Mutations in an antibody Fv against a bacterial N-acetyltransferase

The starting design was an antibody Fv that sat across strands, loops and helices of a bacterial N-acetyltransferase, using both its heavy chain (HC) and its light chain (LC). All structures and binding changes here were predicted by a computational model, and none was measured.

Target sequence: MIRNEAAGRFELRLDDGHVAFADYRLRDGKVLFPHTVVPPHHEGQGIGSAIAKASLDWARDEGLQVVPACSFYATYMKRHPEFHDLLDADHRERLGL

Starting design: VH: QVQLQESGPGLVKPSETLSLTCTVSGFSVSDFNLHWVRQAPGKGLEWLGVILVVGLEFYNTPFTSRLTISVDTSKNQFSLKLSSVTAADTAVYYCARQKNNALDHWGQGTLVTVSS VL: EIVLTQSPDFQSVTPKEKVTITCRASQSVRAFLHWYQQKPDQSPKLLIKHASTLESGIPSRFSGSGSGTDFTLTINSLEAEDAATYYCQQGHDFISTFGQGTKLEIK

Co-folded model of the target and the binder:
């Protein structure tokens, strides 16, 4: 798992040379995750979840709040209570948390 | 099976509010970013707006004062309201789901005519 | 606003020919460029996502390439059912945009 600062994304190089990634954007003590991409033939193998976990752990270590601006991160965070404290109150309420 | 279906009045009078509902099945509206797109007769696709899972809304710039997108999770629906319509708002209106950044499923579209 | 300009606006083509449609963005959209097909009286259908990834169920004669500002949709051996209007769409910004469309007709 690599944080590519220049590209603004977390990357996981897969065994066939394809790359799964999640974009991020930093602003005002927050990190937005607007895009998540897993190559189609690697879907359903937990690759997106591994990227989400690593990036959310990084956001916690950096003291950042998280805005899950793509559906994958929103769903992942709903299912993983250990990351609920990274959401602001409005977003927690909107997710039913 | 993922399905989206637009519904609402086919005829709206000028200056009134156009209201459409997208009813979905095969997924929850609470799990995806949801879009509205329209197409005037004989013209191209025009993106209108999106509502994110977290409730943030983004609208195409000309529509920011007139357009509202909302979600009703209990009915598994999302809606469009466009106020102060004119004949220029006559179009086929589509709802669409975003997956992996792209609009992977679309409704069949509903024609709304703005006429006196 | 990111403007997408397609070329050509219209093309009349013979079956089995190779067809190329371009989409030029007014600023970089990286790889967040998608292609849709719309047949008369139908909804748009996703063909290509992220510039070059073929959507499931789409024939392999369709392909996409490019990144940044210049993108290409290619149909390697046109079939009669490919007569449609093709649109590019950028998802780089939360405020998305479509190209103006390219209409393909069969000779």
């Amino acid at each position: 798992m690599i944080r590519n600062e220049a590209a603004g994304r977390f990357e996981l190089r897969l065994d066939d040379g394809h790359v799964a990634f999640a974009d991020y954007r930093l602003r005002d003590g927050k990190v937005l995750f607007p895009h998540t991409v897993v190559p189609p033939h690697h879907e359903g193998q937990g690759i997106g979840s591994a990227i989400a976990k690593a990036s959310l752990d990084w956001a916690r270590d950096e003291g950042l709040q998280v805005v899950p601006a793509c559906s994958f991160y929103a769903t992942y965070m709903k299912r993983h209570p250990e990351f609920h404290d990274l959401l602001d109150a409005d977003h927690r309420e909107r997710l039913g948390l | 099976q993922v399905q989206l279906q637009e519904s609402g009045p086919g005829l709206v009078k000028p200056s009134e509010t156009l209201s459409l509902t997208c009813t979905v099945s095969g997924f929850s509206v609470s799990d995806f970013n949801l879009h509205w797109v329209r197409q005037a007769p004989g013209k191209g696709l025009e993106w209108l707006g999106v509502i994110l899972v977290v409730g943030l809304e983004f609208y195409n710039t000309p529509f920011t004062s007139r357009l509202t997108i909302s979600v009703d999770t209990s009915k598994n629906q999302f809606s469009l309201k466009l106020s102060s319509v004119t004949a220029a708002d006559t179009a086929v209106y589509y709802c669409a789901r975003q997956k992996n950044n792209a609009l992977d499923h679309w409704g069949q579209g509903t024609l709304v005519t703005v006429s006196s | 606003e990111i403007v997408l300009t397609q070329s050509p606006d219209f093309q009349s083509v013979t079956p089995k020919e190779k067809v190329t449609i371009t989409c030029r963005a007014s600023q970089s959209v990286r790889a967040f460029l998608h292609w849709y097909q719309q047949k008369p009286d139908q909804s748009p259908k996703l063909l290509i996502k992220h510039a070059s990834t073929l959507e499931s169920g789409i024939p392999s004669r369709f392909s996409g390439s490019g990144s940044g500002t210049d993108f290409t949709l290619t149909i390697n051996s046109l079939e009669a059912e490919d007569a449609a209007t093709y649109y590019c769409q950028q998802g780089h910004d939360f405020i998305s945009t479509f190209g103006q469309g390219t209409k393909l007709e069969i000779k």

Numbering runs sequentially along each chain, without an antibody scheme. Binder residues carry HC or LC, and all others belong to the target.

HC Asp31 formed a salt bridge with Lys78, which also hydrogen-bonded to the backbone of HC Ser30. HC Asn33 bonded to the backbone of Ala69. In CDR-H2, HC Leu52 lay against Ala69, HC Val53 against Ala74, and HC Val54 against Pro68, His91 and Leu95. HC Asn101 hydrogen-bonded to His35.

LC Phe32 covered Phe21, Asp23 and His35 on the target's strands, LC Phe94 met Pro34 and Ala69, and LC Thr53 rested on Pro40. LC Arg30 paired with Asp23 but sat near the like charge of Arg25, which bonded to the backbone of LC His92. This design was the first reference, meaning the best so far, on which each trial was built and against which it was judged.

Trial 1, LC A31Q, scored far above the start and became the reference. Alanine at this CDR-L1 position had made no consistent contact, whereas glutamine reached Phe21. The longer side chain probably helped by covering an aromatic surface beyond the reach of a methyl group. The gain came despite the loss of the hydrogen bonds from HC Asn101 to His35 and from LC His92 to Arg25.

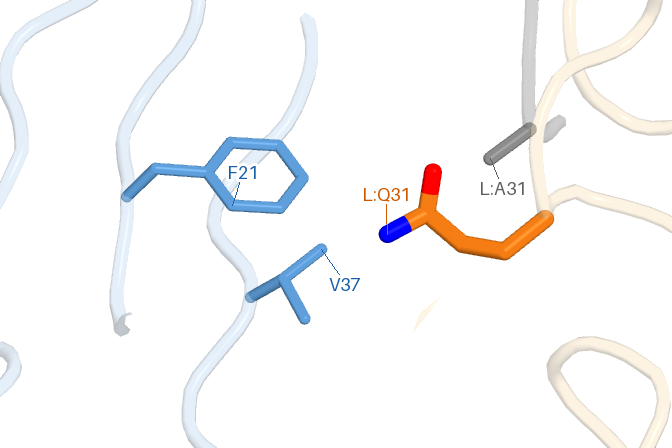
LC A31Q near Phe21 and Val37, with the old side chain in gray, the new one in orange and target residues in blue. Throughout, dashed lines are the polar contacts of just the one model drawn; some don't hold up in repeat predictions, and the text doesn't count them.

In trial 2, HC V53E scored far below the reference. The valine had been nestled against Ser71 and Ala74 on a target helix, and with glutamate the complex could not be placed reliably. A likely reason is the cost of stripping water from a carboxylate at a site that had held a small nonpolar group.

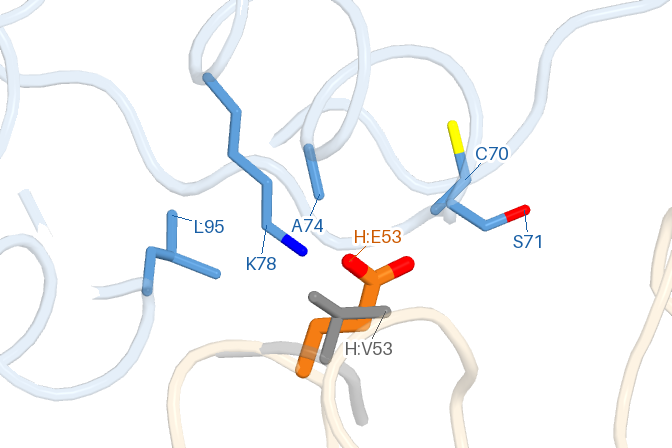
HC V53E with target Cys70, Ser71, Ala74, Lys78 and Leu95.

Trial 3 combined LC Q31T + F32V and fell far below the reference. These CDR-L1 neighbours had shared Phe21, with the phenylalanine also covering His35 and Val37. The variant gave no trustworthy binding geometry. Short, branched side chains plausibly left the strand surface uncovered, though the loss could not be divided between the mutations.

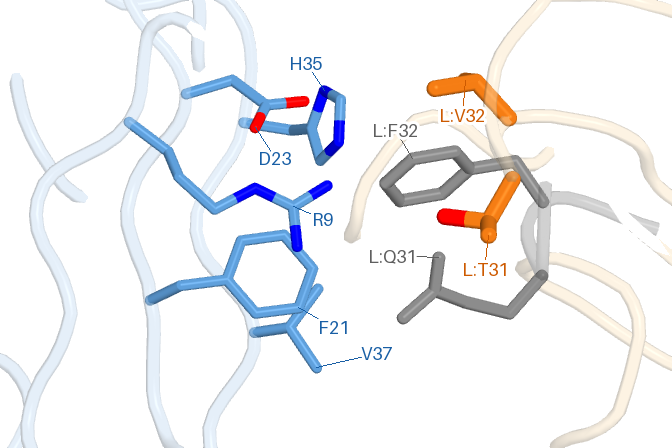
LC Q31T + F32V with target Arg9, Phe21, Asp23, His35 and Val37.

With HC D31W, trial 4 came in far below the reference. Tryptophan still lay against Lys78, but the aspartate's salt bridge was gone. An indole ring can cover the aliphatic part of a lysine without balancing its charge, so the charge pairing appeared to be what mattered at this CDR-H1 position.

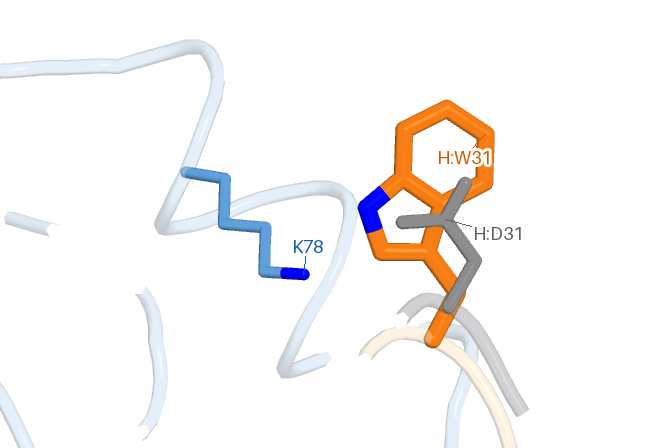
HC D31W beside target Lys78.

Trial 5 introduced LC H92D in CDR-L3 and scored far below the reference. The histidine's backbone had by now been hydrogen-bonded to His35, and aspartate formed a salt bridge with Arg25 instead. Around it, LC Arg30 exchanged the like charge of Arg9 for that of Arg25, LC Phe32 traded Val37 for Asp23, and HC Phe32 replaced HC Val53 against Ser71. The new salt bridge apparently could not pay for the lost backbone bond and the rearranged packing.

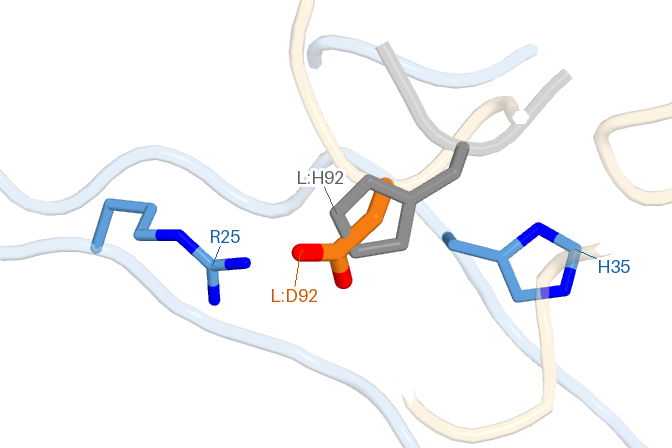
LC H92D with target Arg25 and His35.

The pair HC G55E + LC T53F put trial 6 far below the reference. HC Gly55, in CDR-H2, had only grazed Arg94, while glutamate lay against it and added a backbone hydrogen bond. The phenylalanine in CDR-L2 kept the threonine's contact with Pro40, and HC Ser30 gained a hydrogen bond to Lys78. These contacts did not explain the loss. Glycine allows backbone angles that other residues resist, so loop strain was one possibility.

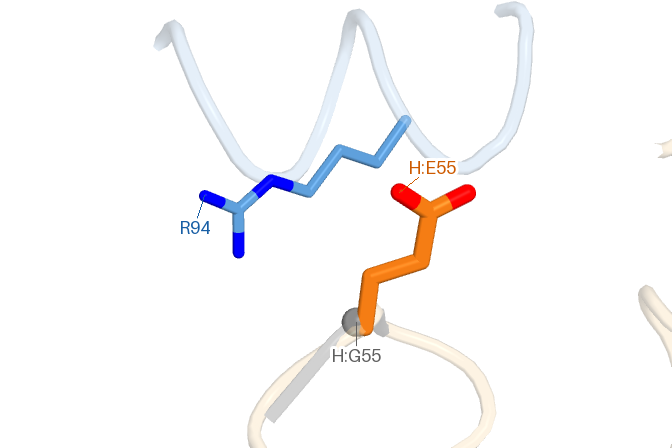
HC G55E beside target Arg94.

Trial 7, HC S30D + LC T53F, scored above the reference, and both mutations were carried forward. Aspartate kept the serine's backbone hydrogen bond to Lys78, phenylalanine stayed on Pro40, and HC Val54 lost touch with Leu95. Extra negative charge near a lysine could have helped, as could an aromatic ring against a proline, but neither mutation was tested alone. Since LC T53F was tolerated here, HC G55E became the likelier cause of the previous loss.

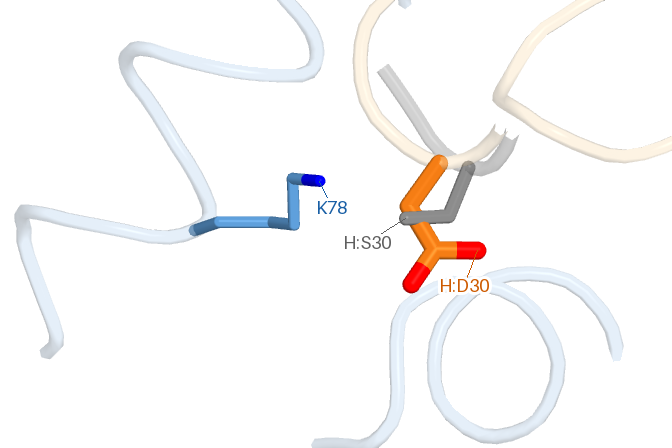
HC S30D beside target Lys78.

In trial 8, LC G91S scored above the reference and was kept. Glycine in this part of CDR-L3 had only brushed His35, whereas serine made a backbone hydrogen bond with it. Further away, HC Asn101 gained a hydrogen bond to the backbone of Thr36, and LC Phe53 extended onto Pro39. Serine is less flexible than glycine, and it may have steadied the loop in a way that seated both chains better.

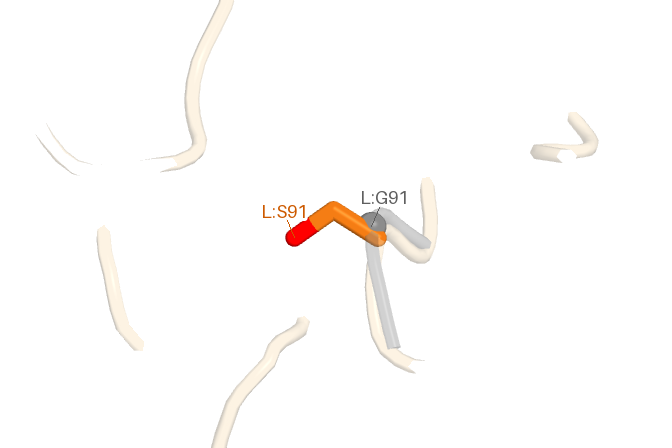
LC G91S, with no target residue near enough to be drawn.

Trial 9 tested HC F32Y and scored about level with the reference, which stayed unchanged. Both rings made only glancing contact with Ser71 from CDR-H1. The added hydroxyl found no partner on the target, consistent with its lack of effect.

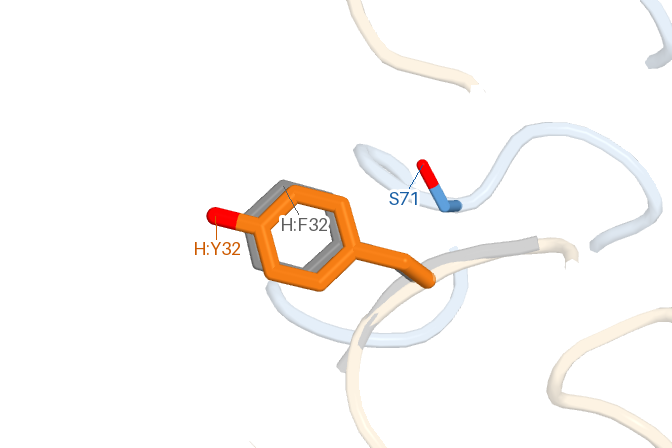
HC F32Y beside target Ser71.

HC V53T + LC F32S, in trial 10, landed far below the reference. Valine had covered Ser71 and Ala74, and phenylalanine had covered Phe21, His35 and Val37. Without them, the prediction settled on no dependable arrangement. Threonine keeps the shape of valine but swaps a methyl for a hydroxyl, while serine gives up the ring altogether. Either loss of nonpolar surface could have been responsible.

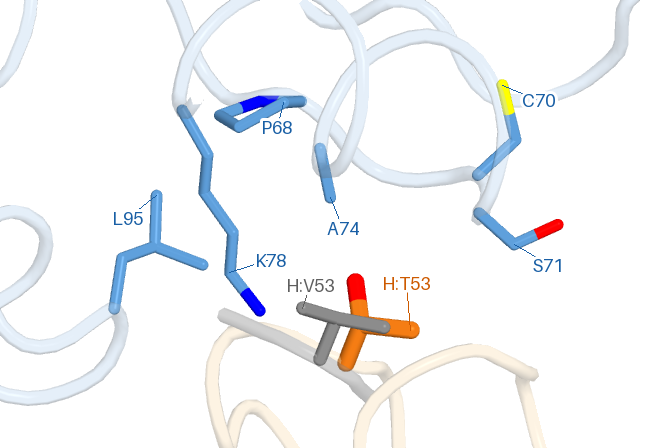
HC V53T with target Pro68, Cys70, Ser71, Ala74, Lys78 and Leu95.

Trial 11 made the single mutation LC F32N and scored far below the reference. Where the ring had spanned Phe21, His35 and Val37, asparagine merely skimmed Asp23 and His35. LC Gln31 came off Phe21, and the hydrogen bonds from HC Asn101 to Thr36 and from LC His92 to His35 disappeared. A new bond from LC Arg30 to the backbone of Ala7 did not compensate. The phenylalanine seemed to anchor its neighbours, which also fitted the paired trials that replaced it.

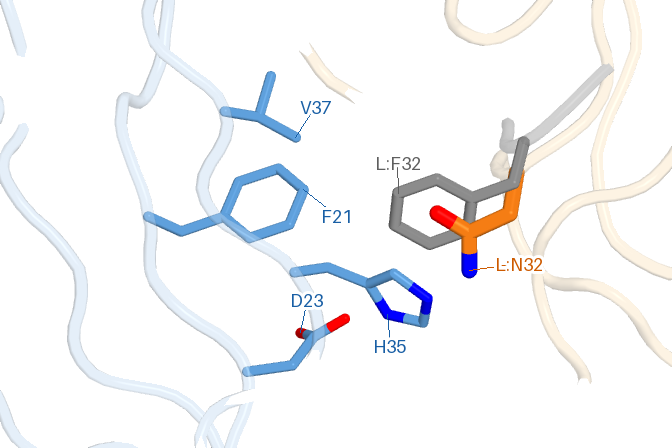
LC F32N with target Phe21, Asp23, His35 and Val37.

In trial 12, LC Q31I + F53T scored on a par with the reference and was not adopted. Isoleucine kept the glutamine's contact with Phe21 and added Val37, while the return to threonine retained Pro40 but gave up Pro39. A gain and a loss may have cancelled, or both may have been small. The result suggested that reaching Phe21 did not require an amide.

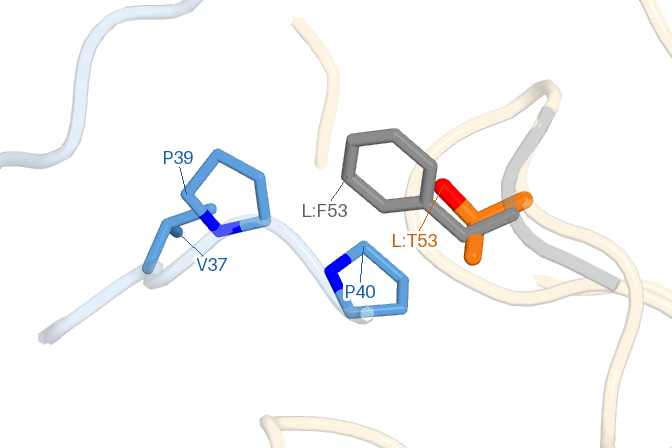
LC F53T with target Val37, Pro39 and Pro40.

Trial 13, LC I95V, scored much the same as the reference, so the isoleucine stayed. Neither residue made lasting contact with the target from this CDR-L3 position, and trimming a carbon apparently mattered little.

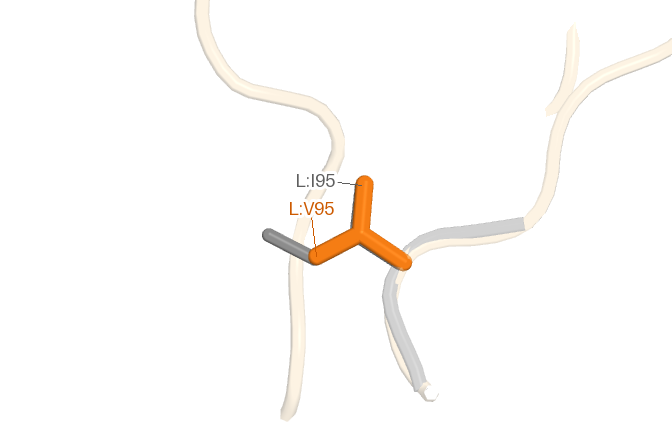
LC I95V, with no target residue close enough to show.

For trial 14, HC V54L + N101Q scored far below the reference. Leucine kept the valine's contacts with Pro68 and His91 and also reached Leu95. In CDR-H3, glutamine lost the asparagine's hydrogen bond to the Thr36 backbone and sat loosely by Pro34, His35, Thr36 and Cys70. A longer amide may have spoiled the bond geometry, but crowding by the leucine could not be excluded.

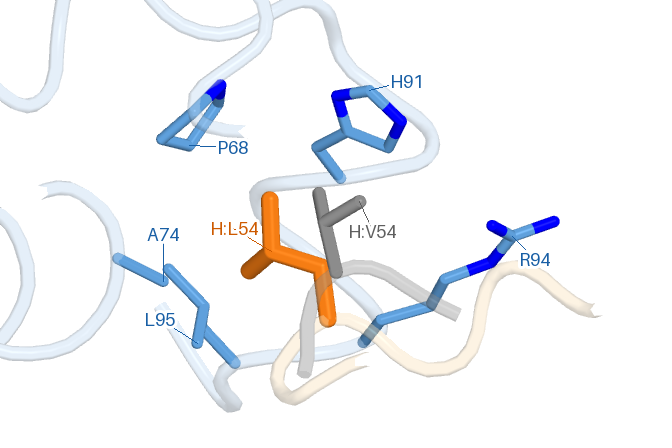
HC V54L with target Pro68, Ala74, His91, Arg94 and Leu95.

HC V53D took trial 15 far below the reference. In place of the valine's close fit on Ser71 and Ala74, aspartate made only faint contact with those residues and with Pro68, Arg94 and Leu95. HC Val54 regained Leu95, but LC Phe53 left Pro39, and the hydrogen bonds from HC Asn101 to Thr36 and from LC His92 to His35 were lost. As with glutamate, an acid against this helix appeared to unsettle the whole interface.

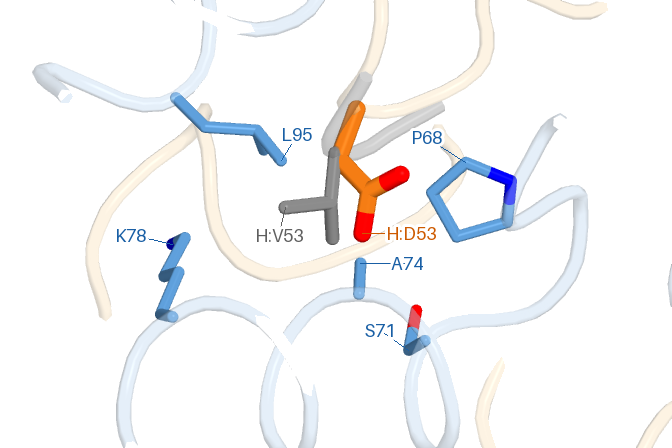
HC V53D with target Pro68, Ser71, Ala74, Lys78 and Leu95.

Trial 16, HC D30Y, scored below the reference. Tyrosine preserved the backbone hydrogen bond to Lys78 and added packing against it, so the direct contacts did not account for the drop. The aspartate may have offered a longer-range attraction to the lysine that a neutral ring could not replace.

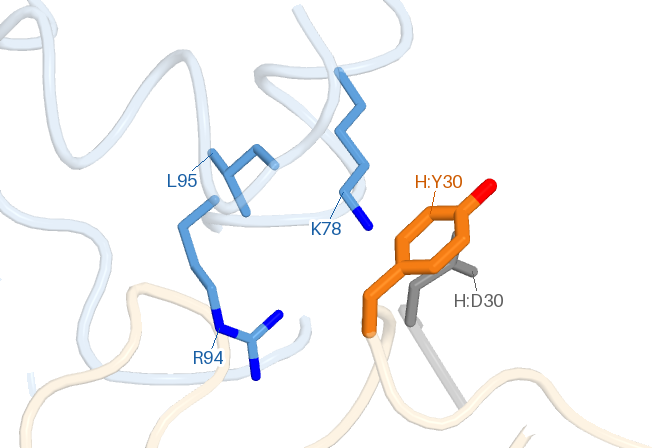
HC D30Y with target Lys78, Arg94 and Leu95.

The best design overall came from trial 8 and carried HC S30D with LC A31Q + T53F + G91S. It scored far above the start, and its interface was predicted with confidence.

Final design: VH: QVQLQESGPGLVKPSETLSLTCTVSGFSVDDFNLHWVRQAPGKGLEWLGVILVVGLEFYNTPFTSRLTISVDTSKNQFSLKLSSVTAADTAVYYCARQKNNALDHWGQGTLVTVSS VL: EIVLTQSPDFQSVTPKEKVTITCRASQSVRQFLHWYQQKPDQSPKLLIKHASFLESGIPSRFSGSGSGTDFTLTINSLEAEDAATYYCQQSHDFISTFGQGTKLEIK

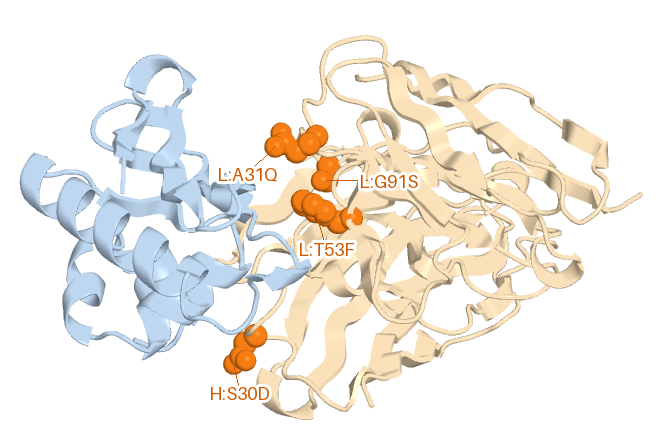
The final complex, with the target in pale blue, the binder in pale orange and side chains that differ from the start as orange spheres.

On the target's strands, the predictions favored the aromatic ring of LC Phe32 over Phe21, His35 and Val37, beside a residue at LC 31 long enough to reach Phe21. They also favored backbone hydrogen bonds from LC Ser91 and LC His92 to His35. The best design had HC Asn101 bonded to Thr36 and LC Phe53 on Pro39 and Pro40, although neither contribution was isolated. On the helical side, the preference was for a compact nonpolar residue at HC 53 against Ser71 and Ala74, and for an acid near Lys78 at HC 31 and probably HC 30.

The predictions argued against acids at HC 53 and LC 92, small or polar replacements for LC Phe32, and aromatic rings in place of the acids facing Lys78. More tentatively, they favored leaving HC Gly55 alone. Added contacts generally did not improve predicted binding when they came at the expense of these anchors.